# Side-chain requirements of a minibinder against ribosomal protein uS19c

The target was the small ribosomal subunit protein uS19c from Cyanidium caldarium: MSRSIKKGPYVHFKLLKNTNNLNLSNSKRVIKTWSRSSVILPSMVGHTIAVHNGKIHVPIFISDQMVGHKLGEFAFTRSFRSHAKIDKKIRK

The starting design was a minibinder of 88 residues: SDEEDEGLPPVTPEFREGVRDLFAPMMAFMRRAAKSREGLEKAYKIYLANADFYEKMYGEELKELVKELRKAGKEYYEELLAEVLAAQ

Modelled complex:
Amino acid sequence: MSRSIKKGPYVHFKLLKNTNNLNLSNSKRVIKTWSRSSVILPSMVGHTIAVHNGKIHVPIFISDQMVGHKLGEFAFTRSFRSHAKIDKKIRK
Amino acid sequence: SDEEDEGLPPVTPEFREGVRDLFAPMMAFMRRAAKSREGLEKAYKIYLANADFYEKMYGEELKELVKELRKAGKEYYEELLAEVLAAQ
């Protein structure tokens, strides 16, 4: 049985590359990603990341309160609708 | 590549549904963070920042949807706040 693996936060390399490129160029483009497991880094704050929800990419504005959380915490797939009460509030 | 870095997506029926699908997990995050007032406030700030983003960037196209989402978010926040305060 393996012990807990100590690693730094996972960030998909394309997401990190695109974020770094936009920061260097001072560009405000939307970054598309499929990586729900990527951790939100401070360098991503102020950018808009469009995360795929199983059908389309939906933009998420990254605020400083999101740092350290994973993108998937803010992007449910359409097959993950286990919050019936919340869904009623959002959809009426 | 330009394919991955294009501007904001156009508003379609699928996009409107996707926006609702974005705000649902932010409500779920409020529920998870509602173990303390500070956690709930942090989660609500995330919700509001994204509502502000859609209002600013899409304007009239999403004005009514954003208004609905702000109302729903505020009502849920108030419900959760009451639960947090009752648990002291």
């Amino acid at each position: 049985m393996s012990r807990s693996i100590k690693k730094g936060p996972y960030v998909h390399f394309k997401l990190l590359k695109n974020t770094n490129n936009l920061n260097l160029s001072n560009s405000k483009r939307v970054i598309k990603t499929w990586s729900r497991s990527s951790v939100i880094l401070p360098s991503m704050v102020g950018h808009t990341i469009a995360v795929h929800n199983g059908k389309i990419h939906v933009p998420i504005f990254i605020s400083d309160q999101m740092v350290g959380h994973k993108l998937g915490e803010f992007a449910f797939t359409r097959s993950f609708r286990s919050h019936a009460k919340i869904d009623k509030k959002i959809r009426k | 590549s330009d394919e991955e870095d294009e501007g904001l997506p156009p508003v379609t029926p699928e996009f409107r549904e996707g926006v609702r699908d974005l705000f649902a997990p932010m409500m779920a995050f409020m529920r998870r963070a509602a173990k303390s007032r500070e956690g709930l406030e942090k989660a609500y700030k995330i919700y509001l920042a994204n509502a502000d983003f859609y209002e600013k960037m899409y304007g009239e196209e999403l004005k009514e949807l954003v208004k609905e989402l702000r109302k729903a978010g505020k009502e849920y926040y108030e419900e959760l706040l009451a639960e947090v305060l009752a648990a002291q």

The site spanned a target strand carrying P59, I60 and F61, a neighbouring aromatic patch at F74 and F76, and a largely basic helix running from K85 to R91. Binder helix 2 met the strand, helix 1 crossed the aromatic patch, and helices 1 and 3 both reached the basic helix. The binder began with an acidic loop at the margin of the site.

All structures and effects on binding described here were computational predictions rather than measurements. Each candidate carried one or more swaps and was compared with the parent sequence, meaning the best design up to that point.

## The basic helix, the strand edge and the N-terminal loop

With E4D, M27W and Y76F made together, the binder was predicted to grip the target more loosely than the parent sequence did. Binder M27 had rested against target I86, K89 and I90, and binder Y76 against I86 and K89, whereas E4 had only grazed the target. The new side chains could not be placed reliably. Tryptophan may have crowded a surface that suited flexible methionine, but no single swap could be blamed.

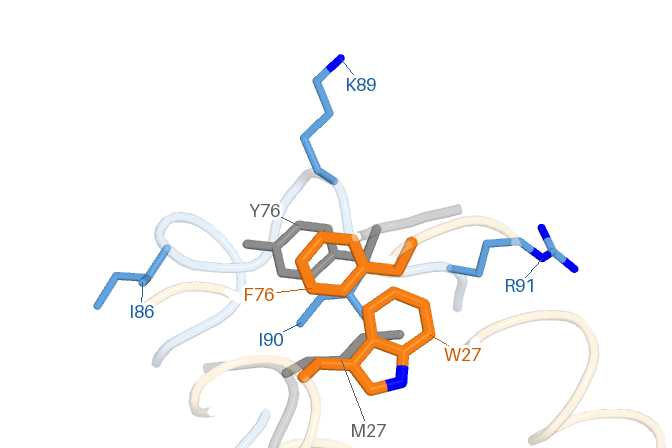
The M27W and Y76F swaps beside target I86, K89, I90 and R91, with old side chains in gray, new ones in orange and target residues in blue. Dashes in these pictures mark polar contacts in a single prediction; the discussion ignores those that don't recur across predictions.

Y54W gave a worse predicted binder. Binder Y54 had lain against target P59 and formed a hydrogen bond to its backbone. Tryptophan, whose position remained uncertain, is larger and holds its hydrogen-bond donor elsewhere, so it probably could not reproduce that arrangement.

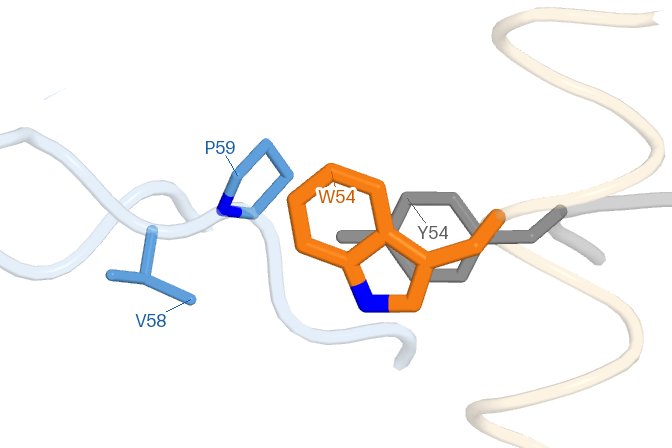
The Y54W swap beside target V58 and P59.

In modelled binding, the D5S variant was essentially unchanged. Binder D5 had only brushed target R29 and V30, which suggested that its charge contributed little, although the serine's placement was unresolved.

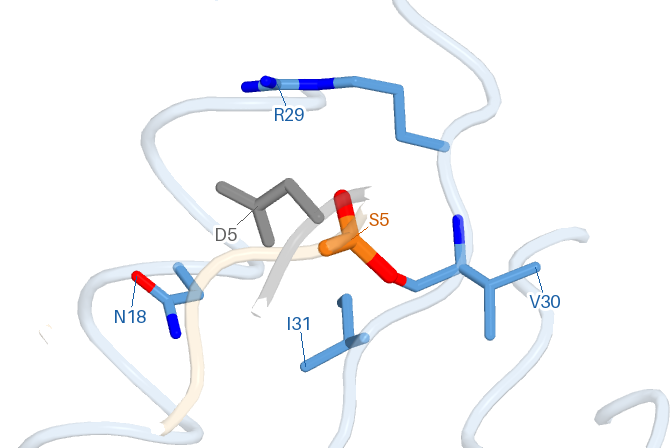
The D5S swap with target N18, R29, V30 and I31.

Once E4A was made, the binder was expected to hold the target about as tightly as before. Binder E4 had skimmed target N18, V30, I31 and K32, and alanine made a similarly faint contact with target R29. This loop carboxylate also appeared dispensable.

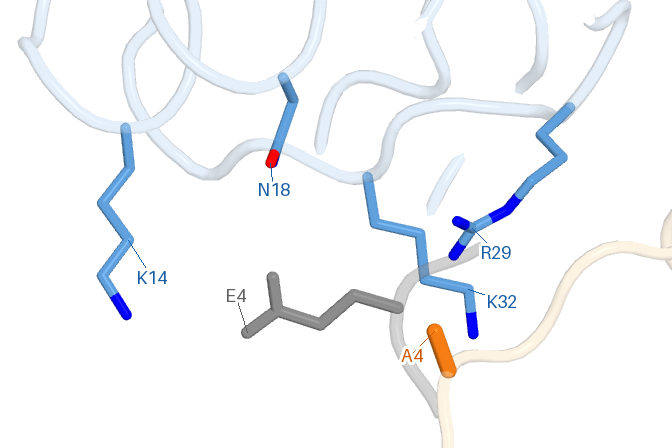
The E4A swap near target K14, N18, R29 and K32.

The combination of E3I, N50Y and Y76M yielded a poorer binder in the prediction. Binder N50 had contacted target F61 and hydrogen-bonded to its backbone, Y76 had leaned on the basic helix, and E3 had scarcely reached target K32. No dependable geometry emerged for the replacements. Losing a compact amide at the strand was one plausible cause, inseparable here from the other swaps. The starting design remained the parent sequence.

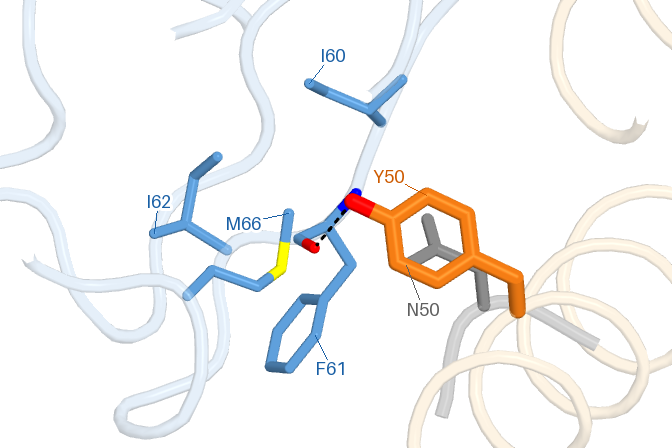
The N50Y swap with target I60, F61, I62 and M66.

## Helix 1 and the surrounding contacts

Predicted binding improved in the L22M variant, which became the parent sequence. Methionine sat against target I60, as leucine had. Elsewhere, binder E6 gained a salt bridge to target K32, binder F15 reached target I56, and binder R31 no longer lay close to the like charge of target K85. The unbranched, flexible side chain may have let helix 1 settle more comfortably while preserving its hydrophobic contact.

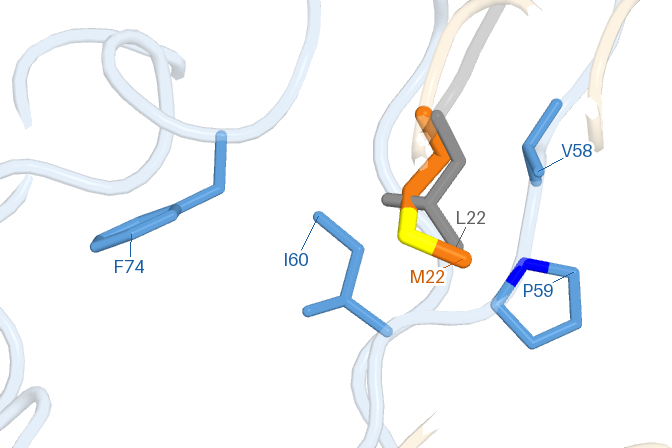
The L22M swap among target V58, P59, I60 and F74.

After R20T, I46H and K71T, the modelled grip was far looser than that of the parent sequence. Binder R20 had contacted target I90 and R91 and hydrogen-bonded to the I90 backbone, while binder I46 had nestled against target Q65 and M66. None of the new residues had a trustworthy position. Shortening the arginine or making position 46 more polar could have outweighed any relief of repulsion between binder K71 and target K92.

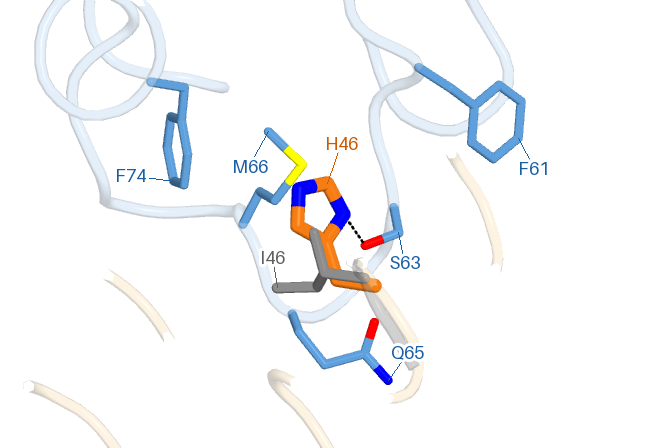
The I46H swap with target F61, S63, Q65, M66 and F74.

D2E produced a worse computed binder. Neither residue kept a steady contact with the target. Binder A49 lost target F61, binder M22 gained target A75, and binder R31 again approached target K85. These remote shifts did not clearly explain the cost of so conservative a swap.

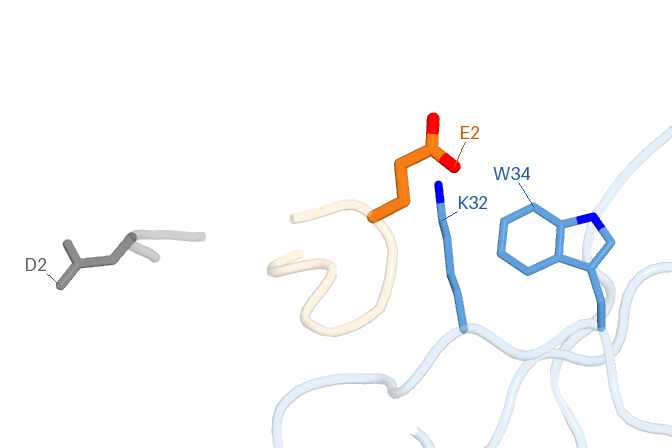
The D2E swap near target K32 and W34, with the old binder laid onto the new pose.

The Y54F variant was severely impaired in predicted binding. Phenylalanine retained the ring but lacked the hydroxyl, the likely donor to the backbone of target P59. Although the new ring could not be located with confidence, the result suggested that aromatic packing alone was insufficient here.

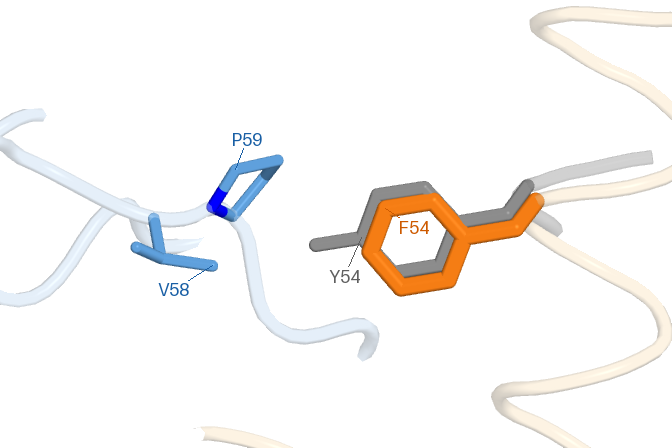
The Y54F swap beside target V58 and P59.

With D21E in place, the binder was expected to hold on much more weakly. Binder D21 had formed a salt bridge with target R91, and the glutamate had no well-defined position. Since the charge was preserved, the extra methylene presumably put the carboxylate at an unsuitable distance or angle.

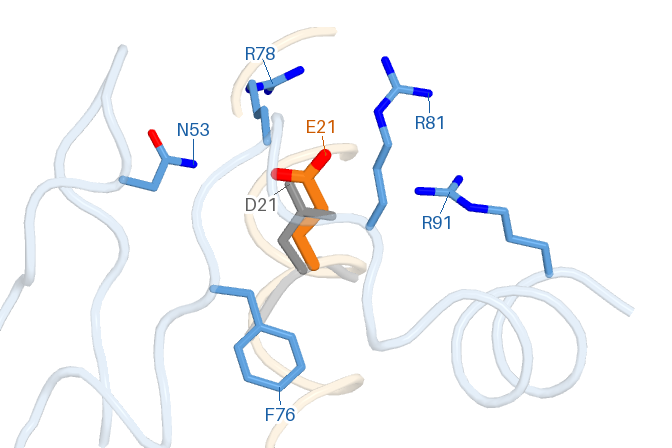
The D21E swap with target N53, F76, R78, R81 and R91.

F23Q made a far worse predicted binder. Binder F23 had only glanced off target I90, too little contact to explain the loss, and the glutamine's placement was uncertain. The phenylalanine may instead have supported the binder's own hydrophobic core, where a polar amide would fit poorly.

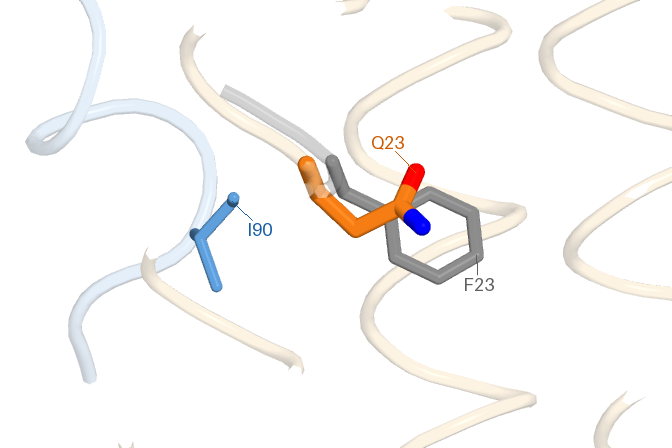
The F23Q swap near target I90.

Computed binding was also greatly impaired in the M22W variant. Methionine had fitted against target I60, whereas tryptophan could not be modelled with any assurance. Its rigid indole was probably too large for the space beside the strand. The parent sequence still carried only L22M.

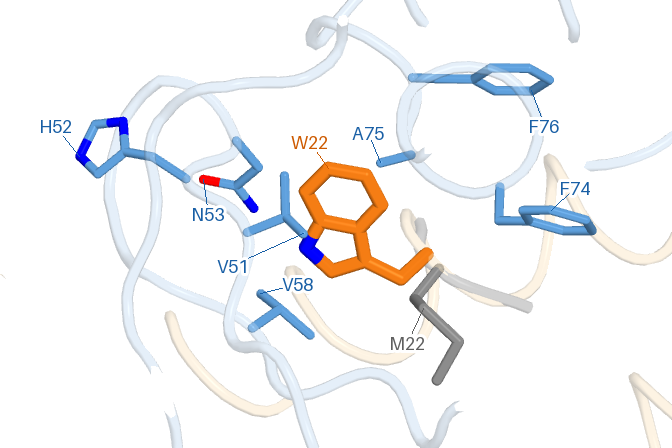
The M22W swap with target V51, H52, N53, V58, F74, A75 and F76.

## The aromatic patch and the adjoining strand

Once D5P, A28S and A49D were introduced, the binder was predicted to grip far more tightly, and all three swaps were carried forward. Binder D49 kept alanine's contact with target F61 and added packing and a hydrogen bond to target S63, despite the like charge of target D64 nearby. Binder S28 met target F80, where alanine had only grazed F76, H83 and I86. Binder A24 and P25 also reached F80, and binder D21 reached F76.

In the loop, binder P5 gave up aspartate's contact with target R29 and merely brushed V30. The gain could have come from the new hydrogen bond, broader coverage of the aromatic patch or a stiffer loop, since no variant separated these swaps.

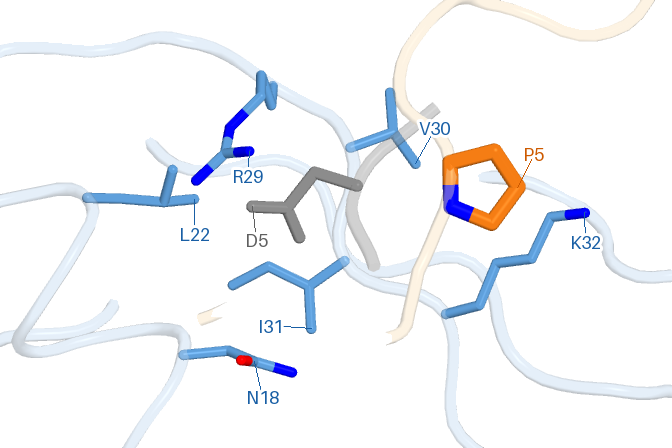
The D5P swap near target N18, R29, V30, I31 and K32.

Y54I gave a much poorer binder in the model. Isoleucine made no persistent target contact, forfeiting both the packing and the backbone hydrogen bond at target P59, and binder P9 lost P59 as well. Together with the tryptophan and phenylalanine results, this implied a need for tyrosine's particular combination of reach and hydroxyl.

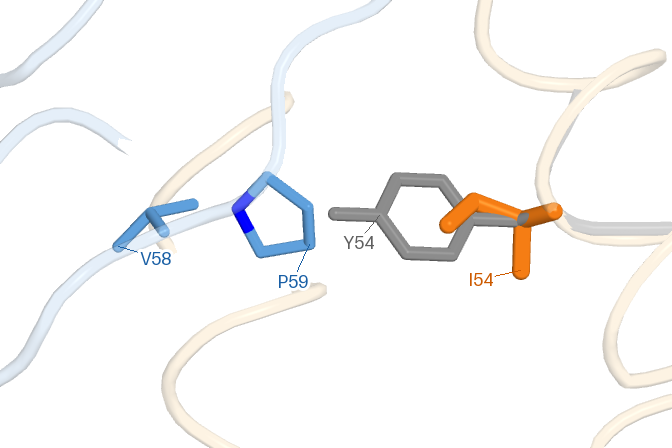
The Y54I swap beside target V58 and P59.

Predicted binding was about the same for the F23M variant, which was not retained. Methionine touched target I90 as lightly as phenylalanine had. Binder D21 gained a backbone hydrogen bond with target F76, and binder M22 and M26 met target A75 and I60 respectively, but contacts with target F80 and K14 were lost. Tolerance of methionine but not glutamine suggested that hydrophobicity mattered more than aromaticity at position 23.

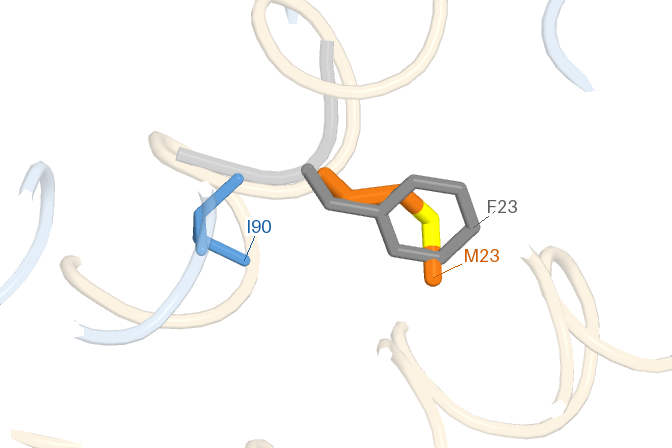
The F23M swap near target I90.

With P25A, the computed grip was tighter, and this candidate became the parent sequence. Proline had contacted target F74, A75, F76 and F80, while alanine kept only F74 and F76. Binder A24 moved from F80 to F76 and binder A72 gained target K89, although binder D21 lost F76 and S28 lost F80. Broader contact was therefore an unlikely explanation. Alanine restores the backbone amide hydrogen that proline lacks and may have made helix 1 more regular.

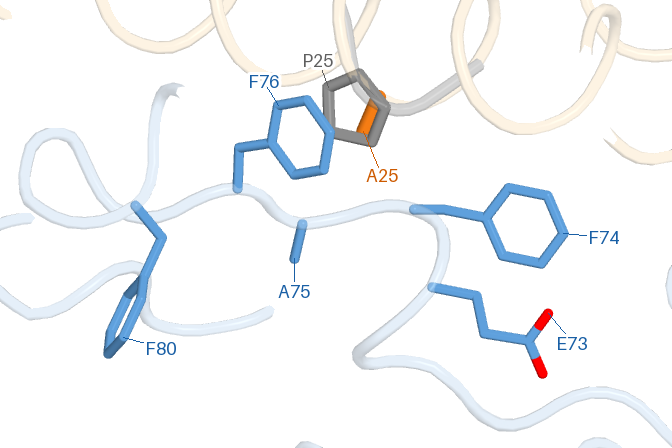
The P25A swap with target E73, F74, A75, F76 and F80.

E6S, M22F and F29V together brought no appreciable change in predicted binding and were not kept. Binder S6 preserved the main-chain hydrogen bond to target V30, which requires no particular side chain. Binder F22 added target F74 to methionine's contacts with V58 and I60. Binder V29 kept F74 but lost target H69, and binder I46 lost F74. Gains and losses may have cancelled, and position 22 seemed able to accept a phenyl ring, at least in this combination.

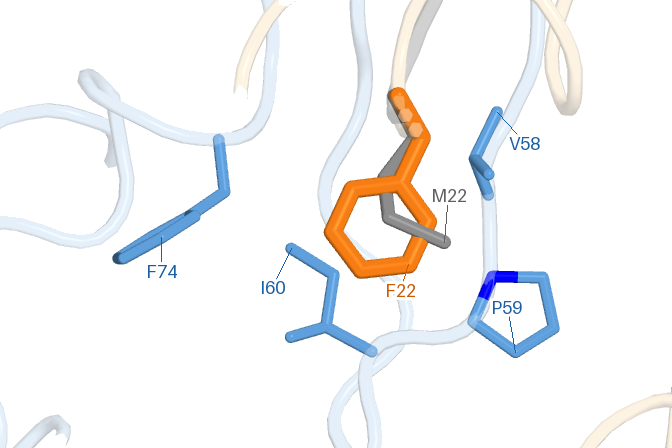
The M22F swap among target V58, P59, I60 and F74.

The candidate carrying E3D, N50F and F53Y was strongly impaired in modelled binding. Binder F50 lay against target I60, F61 and M66 but lost asparagine's hydrogen bond to the F61 backbone. Binder Y53 gained a hydrogen bond to target T48 while losing P59, and D3 grazed target K14 and N18 where E3 had made no steady contact. Binder E14, M22 and K45 also parted from target I56, I60 and Q65 respectively. Both candidates with an aromatic residue at position 50 had thus fared poorly, hinting that bulk could not replace the backbone bond, though neither isolated that swap.

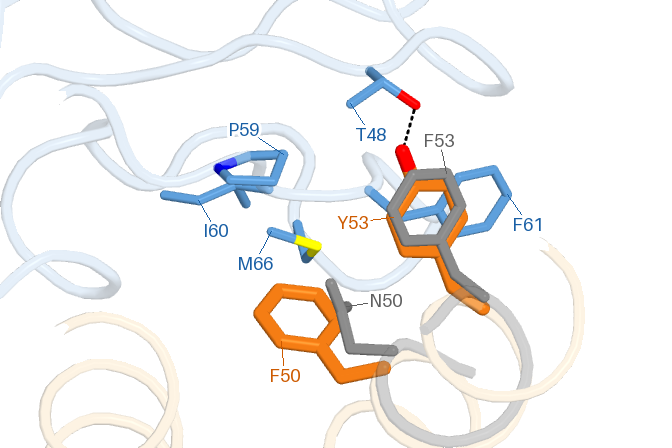
The F53Y and N50F swaps with target T48, P59, I60, F61 and M66.

After K56E, the binder was expected to grip about as tightly as the parent sequence, which stayed as it was. Neither lysine nor glutamate at this helix 2 position engaged the target steadily, consistent with the charge reversal having little effect.

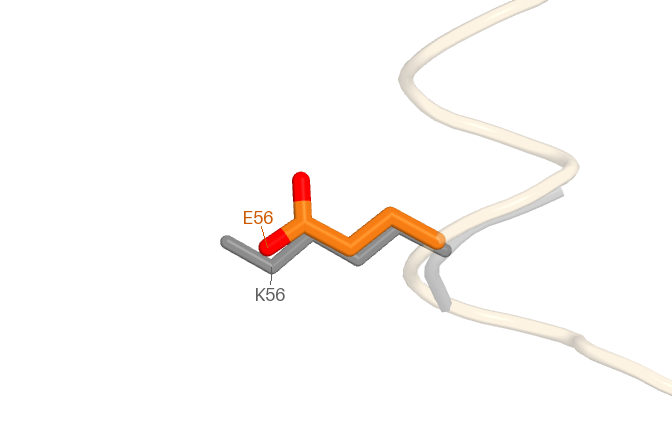
The K56E swap, with no target residue close enough to be drawn.

## The interface as a whole

The best design carried D5P, L22M, P25A, A28S and A49D, had a confidently modelled interface, and was predicted to bind far better than the starting design.

Its sequence was: SDEEPEGLPPVTPEFREGVRDMFAAMMSFMRRAAKSREGLEKAYKIYLDNADFYEKMYGEELKELVKELRKAGKEYYEELLAEVLAAQ

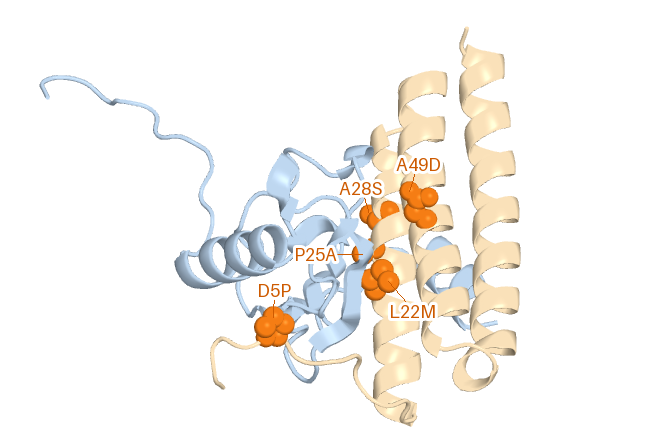
The whole final complex, with the target in pale blue, the binder in pale orange and the side chains that differ from the start as orange spheres.

At the target strand, the predictions favored hydrogen bonds to the backbone set within hydrophobic packing. The clearest requirement was binder Y54 at target P59, with less direct support for binder N50 at target F61. Binder I46 and F53 supplied nearby packing. Binder position 22 was best served by flexible methionine against target V58 and I60, and position 23 by a hydrophobic residue.

Over target F74 and F76, the predictions preferred alanine to proline at binder position 25, while P5, S28 and D49 were supported only as a group. Facing target R81 and R91, they favored a short aspartate at binder position 21. The best design also retained binder R20, M27 and Y76 along the basic helix, although these were never varied alone.

The predictions argued against tryptophan at binder position 22, glutamine at 23, a longer acid at 21 and every tested replacement of Y54. Peripheral charges were mostly more forgiving, with D2E an unexplained exception. Within the interface, side-chain length and hydrogen-bond geometry appeared to matter enough that even conservative swaps could carry a large predicted cost.